The target is a bacterial deoxyuridine 5'-triphosphate nucleotidohydrolase.

Target sequence: MLKVKIVRLNKQAFLPVYATRHAAGMDVSACLEAPVVVAPGSAELIATGLAIELPEGYEAQLRPRSGLALRNLISLPNSPATIDADYRGEVKVILVNHGRDPFKVSHGDRIAQMVVARVEQVSFVEVDTLGDTERGEGGFGHTGMGQG

Starting binder: SHGLSEYGQRRLQGYIEASASTIAKILGLSDEQERRVAELMAEYVFKDVSNREFAKIVIKELGLEDTKERRDTISYIFYLLRQELKEIRREEQ

Computed backbone of the complex, before any changes:
């Protein structure tokens, strides 16, 4: 399992957690001294109280939680928000309220999903044809030529 | 151009406008101030300036009081804009 260093910049911050064993992302919680109201049509920058140190070749992406997006019409602008391996500042979440009702954020509320993913840089080797596979593309239908 | 296709340039401009709008919403900026932020983002996104230095430039240019909230907001959103630029460049090699 990949290990990522994390610092609680505020002792009241919540560490991110996976909701299930196979969850793609971790829930990230607000770290606030007092509730923040995101007015309709407005935005707020929400602290998490966390800083992370990603290994080289990895990035973190902050994504909306589906419940907030569907039910409360909350979005994260520039989604997914990407944090690369050399960023050492506080991880923050921008919430934009597209709804007609105020949206209240309290300390500990789960406001985003964080996904840590490997980023590969590649070199292409140009070829004239591609190899077949035992399982192939299946749907192409031609024997011995399996390529597109 | 800065090595971007016409499509890449339009994508970047869209992200610049969205980023400036977000800053304006958080900080309560006027429409004129928002436009100026977008212009500054377009000017500086390719330059070798830190995100914190960019935030200070914006604050001075707009005549805002220099507060931690304003610095953090501008620098963080500019950092995110630069991440979008990295993605556009990666896609366009």
């Amino acid at each position: 399992m990949l290990k990522v260093k994390i610092v609680r910049l505020n002792k009241q911050a919540f560490l991110p957690v996976y909701a299930t064993r196979h969850a793609a992302g971790m829930d990230v919680s607000a770290c606030l001294e007092a509730p923040v109201v995101v007015a309709p049509g407005s935005a707020e920058l929400i602290a998490t109280g966390l800083a992370i140190e990603l290994p080289e070749g990895y990035e973190a992406q902050l994504r909306p939680r589906s419940g907030l997006a569907l039910r409360n019409l909350i979005s994260l602008p520039n989604s997914p928000a990407t944090i690369d391996a050399d960023y050492r500042g506080e991880v923050k979440v921008i919430l934009v309220n597209h709804g007609r009702d105020p949206f209240k954020v309290s300390h500990g509320d789960r406001i985003a999903q964080m996904v840590v993913a490997r980023v590969e840089q590649v070199s292409f080797v140009e070829v004239d044809t591609l190899g077949d596979t035992e399982r192939g593309e299946g749907g192409f239908g031609h024997t011995g030529m399996g390529q597109g | 151009s800065h090595g971007l296709s016409e499509y890449g340039q339009r994508r970047l401009q869209g992200y610049i406008e969205a980023s400036a709008s977000t800053i304006a919403k958080i900080l309560g900026l006027s429409d004129e101030q928002e436009r100026r932020v977008a212009e500054l983002m377009a000017e500086y996104v390719f330059k070798d300036v830190s995100n914190r230095e960019f935030a200070k430039i914006v604050i001075k240019e707009l005549g805002l009081e220099d507060t931690k909230e304003r610095r953090d907001t501008i620098s963080y959103i500019f950092y995110l804009l630069r991440q979008e630029l990295k993605e556009i460049r990666r896609e366009e090699q």

All structures and binding effects here are computed rather than measured, so they may be mistaken.

## Mutant 1: positions 72 and 76

With alanine in place of Asp72 and tryptophan in place of Tyr76, the binder is predicted to bind more weakly than the starting design, which remains the incumbent. Both positions lie on binder helix 4. Asp72 forms a salt bridge with target Lys92, while Tyr76 rests against target Tyr87 and Lys92 and hydrogen-bonds to the Lys92 backbone. The mutant cannot be placed reliably on the target. The lost charge, the bulkier ring or both could be responsible.

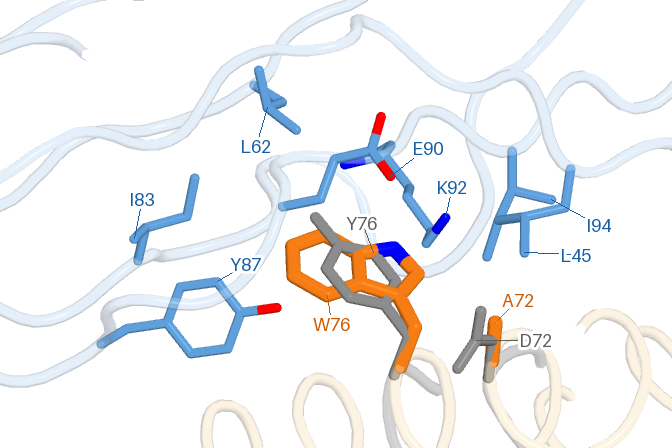
Tryptophan in place of Tyr76 and alanine in place of Asp72, with old side chains gray, new ones orange and target residues, including Tyr87 and Lys92, blue. Dashes in these pictures mark polar contacts in a single prediction; the description keeps to bonds found in a majority of the models.

## Mutant 2: position 86

Histidine in place of Lys86 has a negative predicted effect. This helix 4 lysine pairs with target Asp84. Histidine is shorter and mostly neutral, so it probably cannot sustain the salt bridge, though there is no trustworthy model of the complex to check.

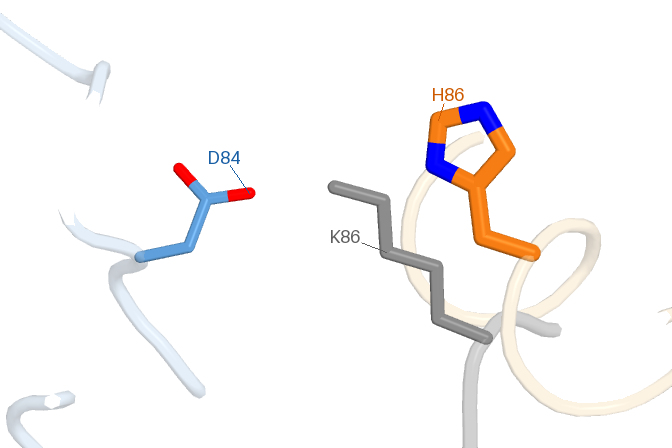
Histidine in place of Lys86, beside target Asp84.

## Mutant 3: positions 25 and 26

Tyrosine in place of Lys25, together with leucine in place of Ile26, underperforms in silico. In the incumbent, both helix 1 residues lean on target Ala43, and Ile26 also meets Glu44 on the same strand. The new shapes may fit that strand poorly, but their placement is uncertain and neither change is tested alone.

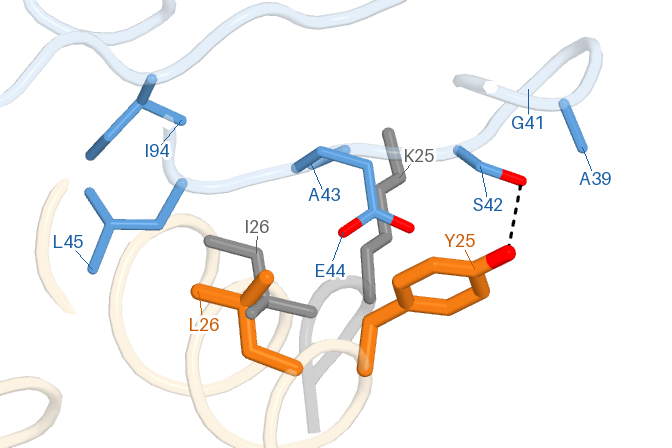
Tyrosine in place of Lys25 and leucine in place of Ile26, near target Ala43 and Glu44.

## Mutant 4: positions 76 and 77

The modelled interaction gets weaker with aspartate in place of Tyr76 and methionine in place of Ile77. The original pair covers target Tyr87, Lys92 and Ile94. No dependable binding geometry emerges for the mutant. A small carboxylate seems a poor substitute for a ring, even near a lysine, and methionine may add a cost of its own.

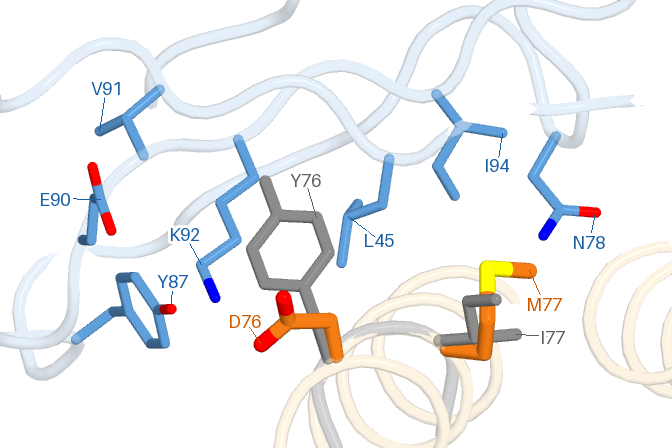
Aspartate in place of Tyr76 and methionine in place of Ile77, overlaid on the incumbent's pose near target Tyr87, Lys92 and Ile94.

## Mutant 5: positions 18 and 69

With glutamine in place of Ala18 and lysine in place of Glu69, the binder is predicted to bind more tightly. On helix 1, Ala18 only grazes target Asn78, and glutamine brushes Pro77 as well. On helix 4, Glu69 has no lasting partner, whereas lysine forms a salt bridge with target Glu44. The charge reversal is a plausible explanation, but the two contributions cannot be separated. Both changes enter the incumbent.

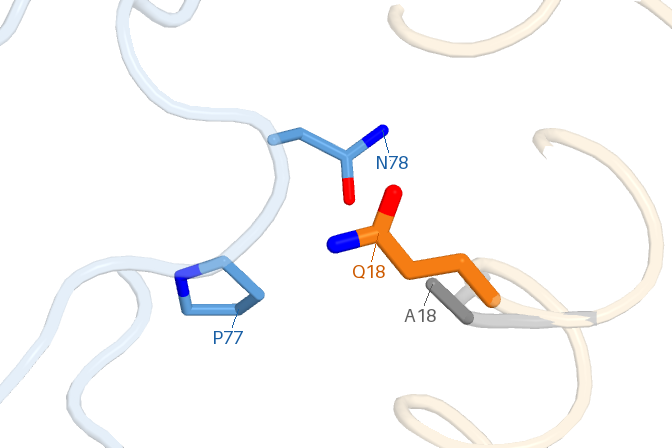
Glutamine in place of Ala18, next to target Pro77 and Asn78.

## Mutant 6: position 79

Histidine in place of Tyr79 underperforms the new incumbent in silico. This helix 4 tyrosine lies against target Tyr87 and hydrogen-bonds to the side chain and backbone of target Asp84. Histidine retains only the Tyr87 contact, perhaps because it lacks the reach of the phenol. Binder Leu80 also leaves target Ala81. New contacts elsewhere, including a salt bridge from binder Lys86 to target Asp86, apparently do not compensate.

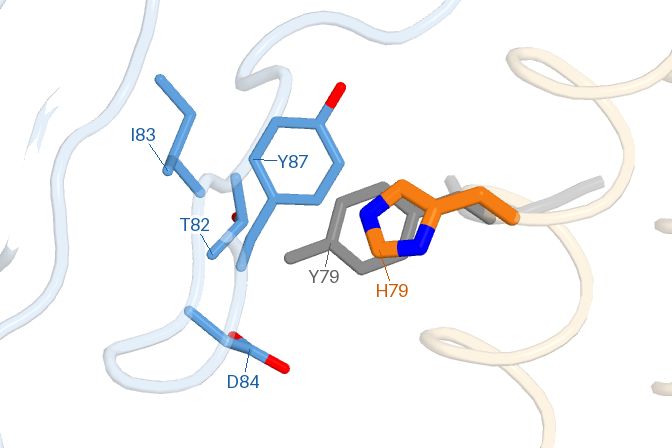
Histidine in place of Tyr79, with target Asp84 and Tyr87.

## Mutant 7: position 83

For lysine in place of Gln83, the predicted effect is negative. The glutamine, on helix 4, hydrogen-bonds to target Asp84. Lysine might seem a natural partner for that acid, yet it merely rests against target Thr82 and Asp84 without a salt bridge. Binder Tyr79 also loses its bond to the Asp84 side chain, and Leu80 its contact with target Ala81. Geometry seems to matter more here than opposite charge.

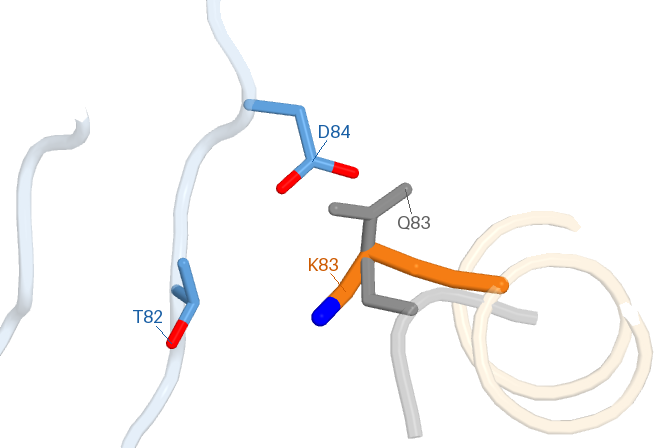
Lysine in place of Gln83, beside target Thr82 and Asp84.

## Mutant 8: positions 18 and 76

Leucine in place of Gln18 and glutamate in place of Tyr76 make the modelled interaction much weaker. Gln18 has only a light hold on target Pro77 and Asn78, while Tyr76 is well seated against target Tyr87 and Lys92. That makes the missing ring the likelier cause, although the changes come together and give no reliable structure.

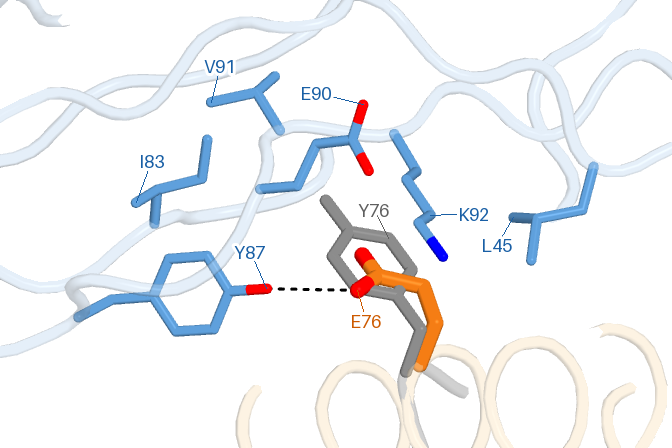
Glutamate in place of Tyr76, near target Tyr87, Glu90 and Lys92.

## Mutant 9: positions 18 and 80

A binder with methionine in place of Gln18 and tyrosine in place of Leu80 is predicted to bind far more weakly. Leu80, on helix 4, makes a nonpolar contact with target Ala81, where a large ring may not fit. Methionine also removes an amide near target Asn78. With the bound arrangement unresolved, either could contribute.

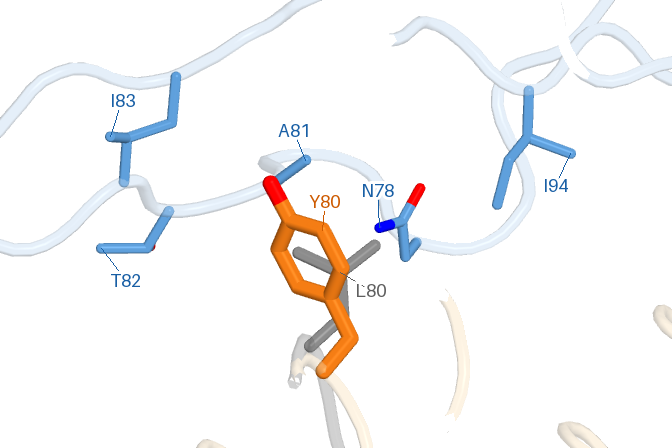
Tyrosine in place of Leu80, among target Asn78, Ala81 and Ile83.

## Mutant 10: positions 76 and 79

The predicted effect of valine in place of Tyr76 plus aspartate in place of Tyr79 is strongly negative. Both binder rings that meet target Tyr87 disappear, along with their hydrogen-bonding hydroxyls. The new aspartate could also repel target Asp84, but this is chemical reasoning, since the mutant has no convincing modelled position.

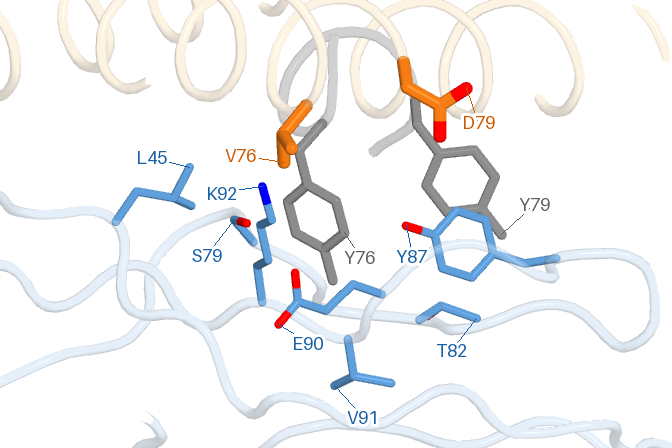
Valine in place of Tyr76 and aspartate in place of Tyr79, with target Thr82, Tyr87 and Lys92.

## Mutant 11: positions 28 and 77

Lysine in place of Gly28, combined with threonine in place of Ile77, outperforms the incumbent in silico. Gly28 sits in a binder loop without a persistent contact, and lysine reaches out to hydrogen-bond with target Ser42. Threonine only skims target Ile94, which isoleucine presses against. Meanwhile, binder Leu80 gains a contact with target Asn78, and binder Glu84 a hydrogen bond to it. The smaller residue may let helix 4 settle differently, but neither change can be credited alone. Both are carried forward.

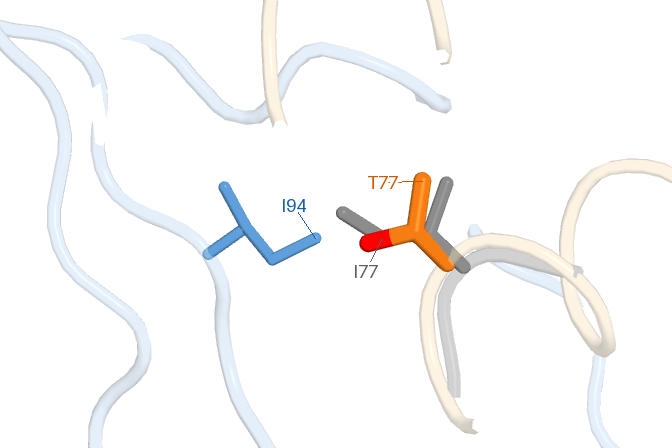
Threonine in place of Ile77, opposite target Ile94.

## Mutant 12: positions 26 and 80

With tyrosine in place of Ile26 and glutamine in place of Leu80, the modelled interaction gets far weaker. In the incumbent, Ile26 lies along target Ala43, Glu44 and Leu45, and Leu80 meets target Asn78 and Ala81. The mutant's contacts cannot be read with confidence. Every mutant so far that alters either position fares worse, suggesting a close aliphatic fit, though each carries a second change.

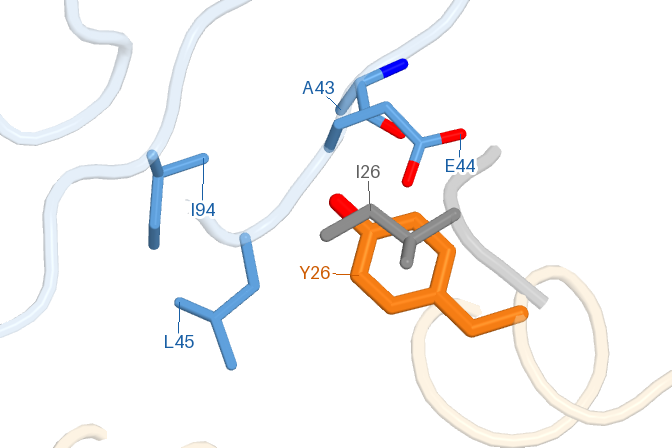
Tyrosine in place of Ile26, along target Ala43, Glu44 and Leu45.

## Mutant 13: position 84

Lysine in place of Glu84 gives a binder predicted to bind much more tightly. The helix 4 glutamate hydrogen-bonds to target Asn78. Lysine lies against that residue and bonds to the backbone of both Asn78 and Pro80. Its amine can donate to carbonyl oxygens, which a carboxylate cannot, and this probably suits the target loop.

Binder Tyr15 and Gln18 also close in on Asn78, with Tyr15 adding a backbone hydrogen bond. Binder Leu80 gives up its packing against Asn78, as does Asp72 against target Lys92. This mutant becomes the incumbent.

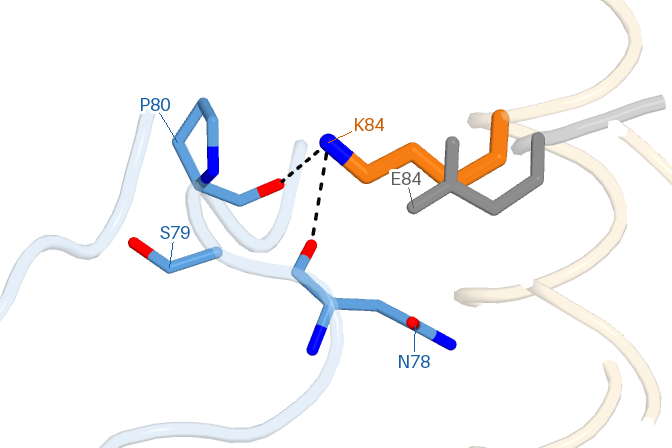
Lysine in place of Glu84, at target Asn78, Ser79 and Pro80.

## Mutant 14: position 83

Methionine in place of Gln83 leaves predicted binding essentially unchanged. It preserves the packing against target Thr82 and Asp84 while dropping the hydrogen bond to Asp84. That bond therefore looks dispensable, and the earlier lysine may have suffered more from disturbing its neighbours. The incumbent keeps glutamine.

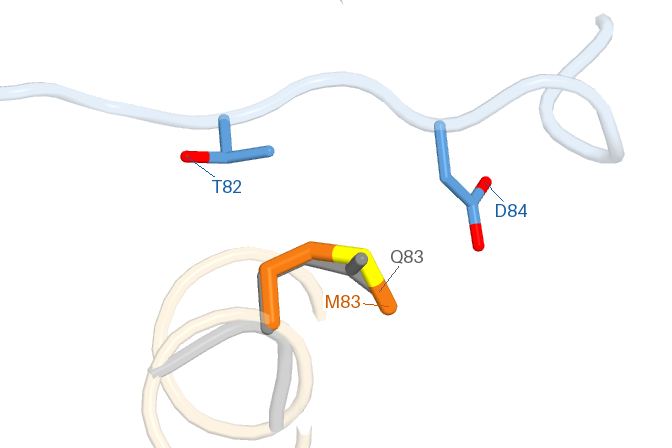
Methionine in place of Gln83, beside target Thr82 and Asp84.

## Mutant 15: position 76

Isoleucine in place of Tyr76 underperforms by a wide margin in silico. It touches target Leu45 and Lys92 but loses the tyrosine's contact with Tyr87 and its bond to the Lys92 backbone. Around target Asp84, binder Tyr79 loses a hydrogen bond and Gln83 its packing. This change isolates position 76 and suggests that hydrophobicity alone cannot replace the ring and hydroxyl.

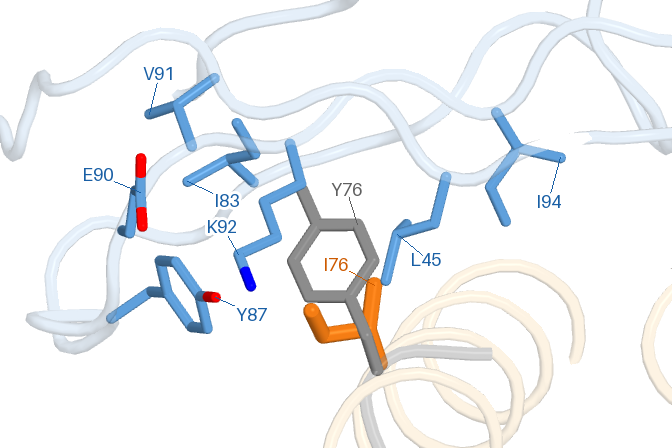
Isoleucine in place of Tyr76, among target Leu45, Tyr87 and Lys92.

## Mutant 16: positions 84 and 90

Threonine in place of Lys84 with valine in place of Arg90 has a large negative predicted effect. Threonine hardly reaches target Asn78 and lacks the lysine's backbone bonds. Further along helix 4, Arg90 forms a salt bridge with target Glu59 and rests on Val119, whereas valine finds no stable partner. Binder Tyr15 also releases target Asn78, and Gln18 releases Pro77. Both replacements are probably too short, though their shares of the loss are unknown.

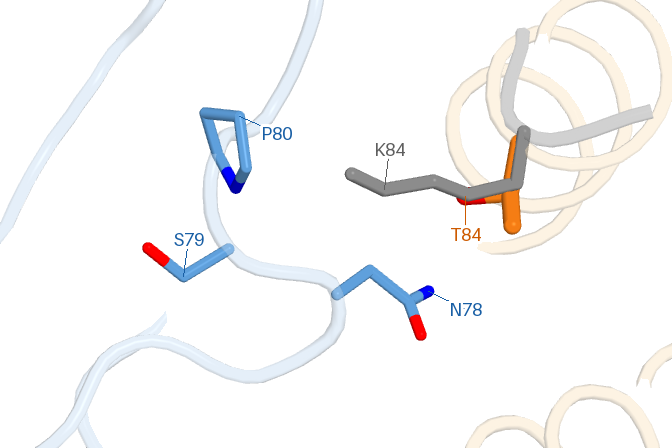
Threonine in place of Lys84, near target Asn78, Ser79 and Pro80.

## What the predictions favor

The best design overall is mutant 13, predicted to bind far more tightly than the start. It carries glutamine in place of Ala18, threonine in place of Ile77, and lysine in place of each of Gly28, Glu69 and Glu84.

Final binder: SHGLSEYGQRRLQGYIEQSASTIAKILKLSDEQERRVAELMAEYVFKDVSNREFAKIVIKELGLEDTKKRRDTISYTFYLLRQKLKEIRREEQ

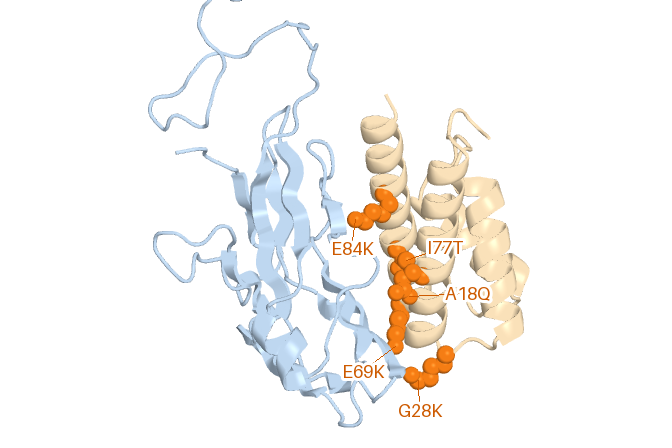
The final complex, with the target pale blue, the binder pale orange and side chains that differ from the start as orange spheres.

The predictions favor an interface carried mainly by binder helix 4. The clearest preferences are tyrosine at 76 against target Tyr87 and Lys92, tyrosine at 79 and lysine at 86 facing target Asp84, and lysine at 84 reaching the backbone of target Asn78 and Pro80. Binder position 83 accepts glutamine or methionine.

Paired changes give less certain support to binder Ile26 and Leu80 for aliphatic packing, and to Arg90 opposite target Glu59. Binder Gln18, Lys28, Lys69 and Thr77 arrive in favorable pairs, although the contacts first made by those lysines do not appear in the final model.

The changes to avoid, on these predictions, are replacing either interface tyrosine, shortening the basic side chains at 84 and 86, and probably crowding 26 or 80 with a ring. Positive charge is not favored everywhere either, as lysine at 83 lowers predicted binding even beside a target aspartate.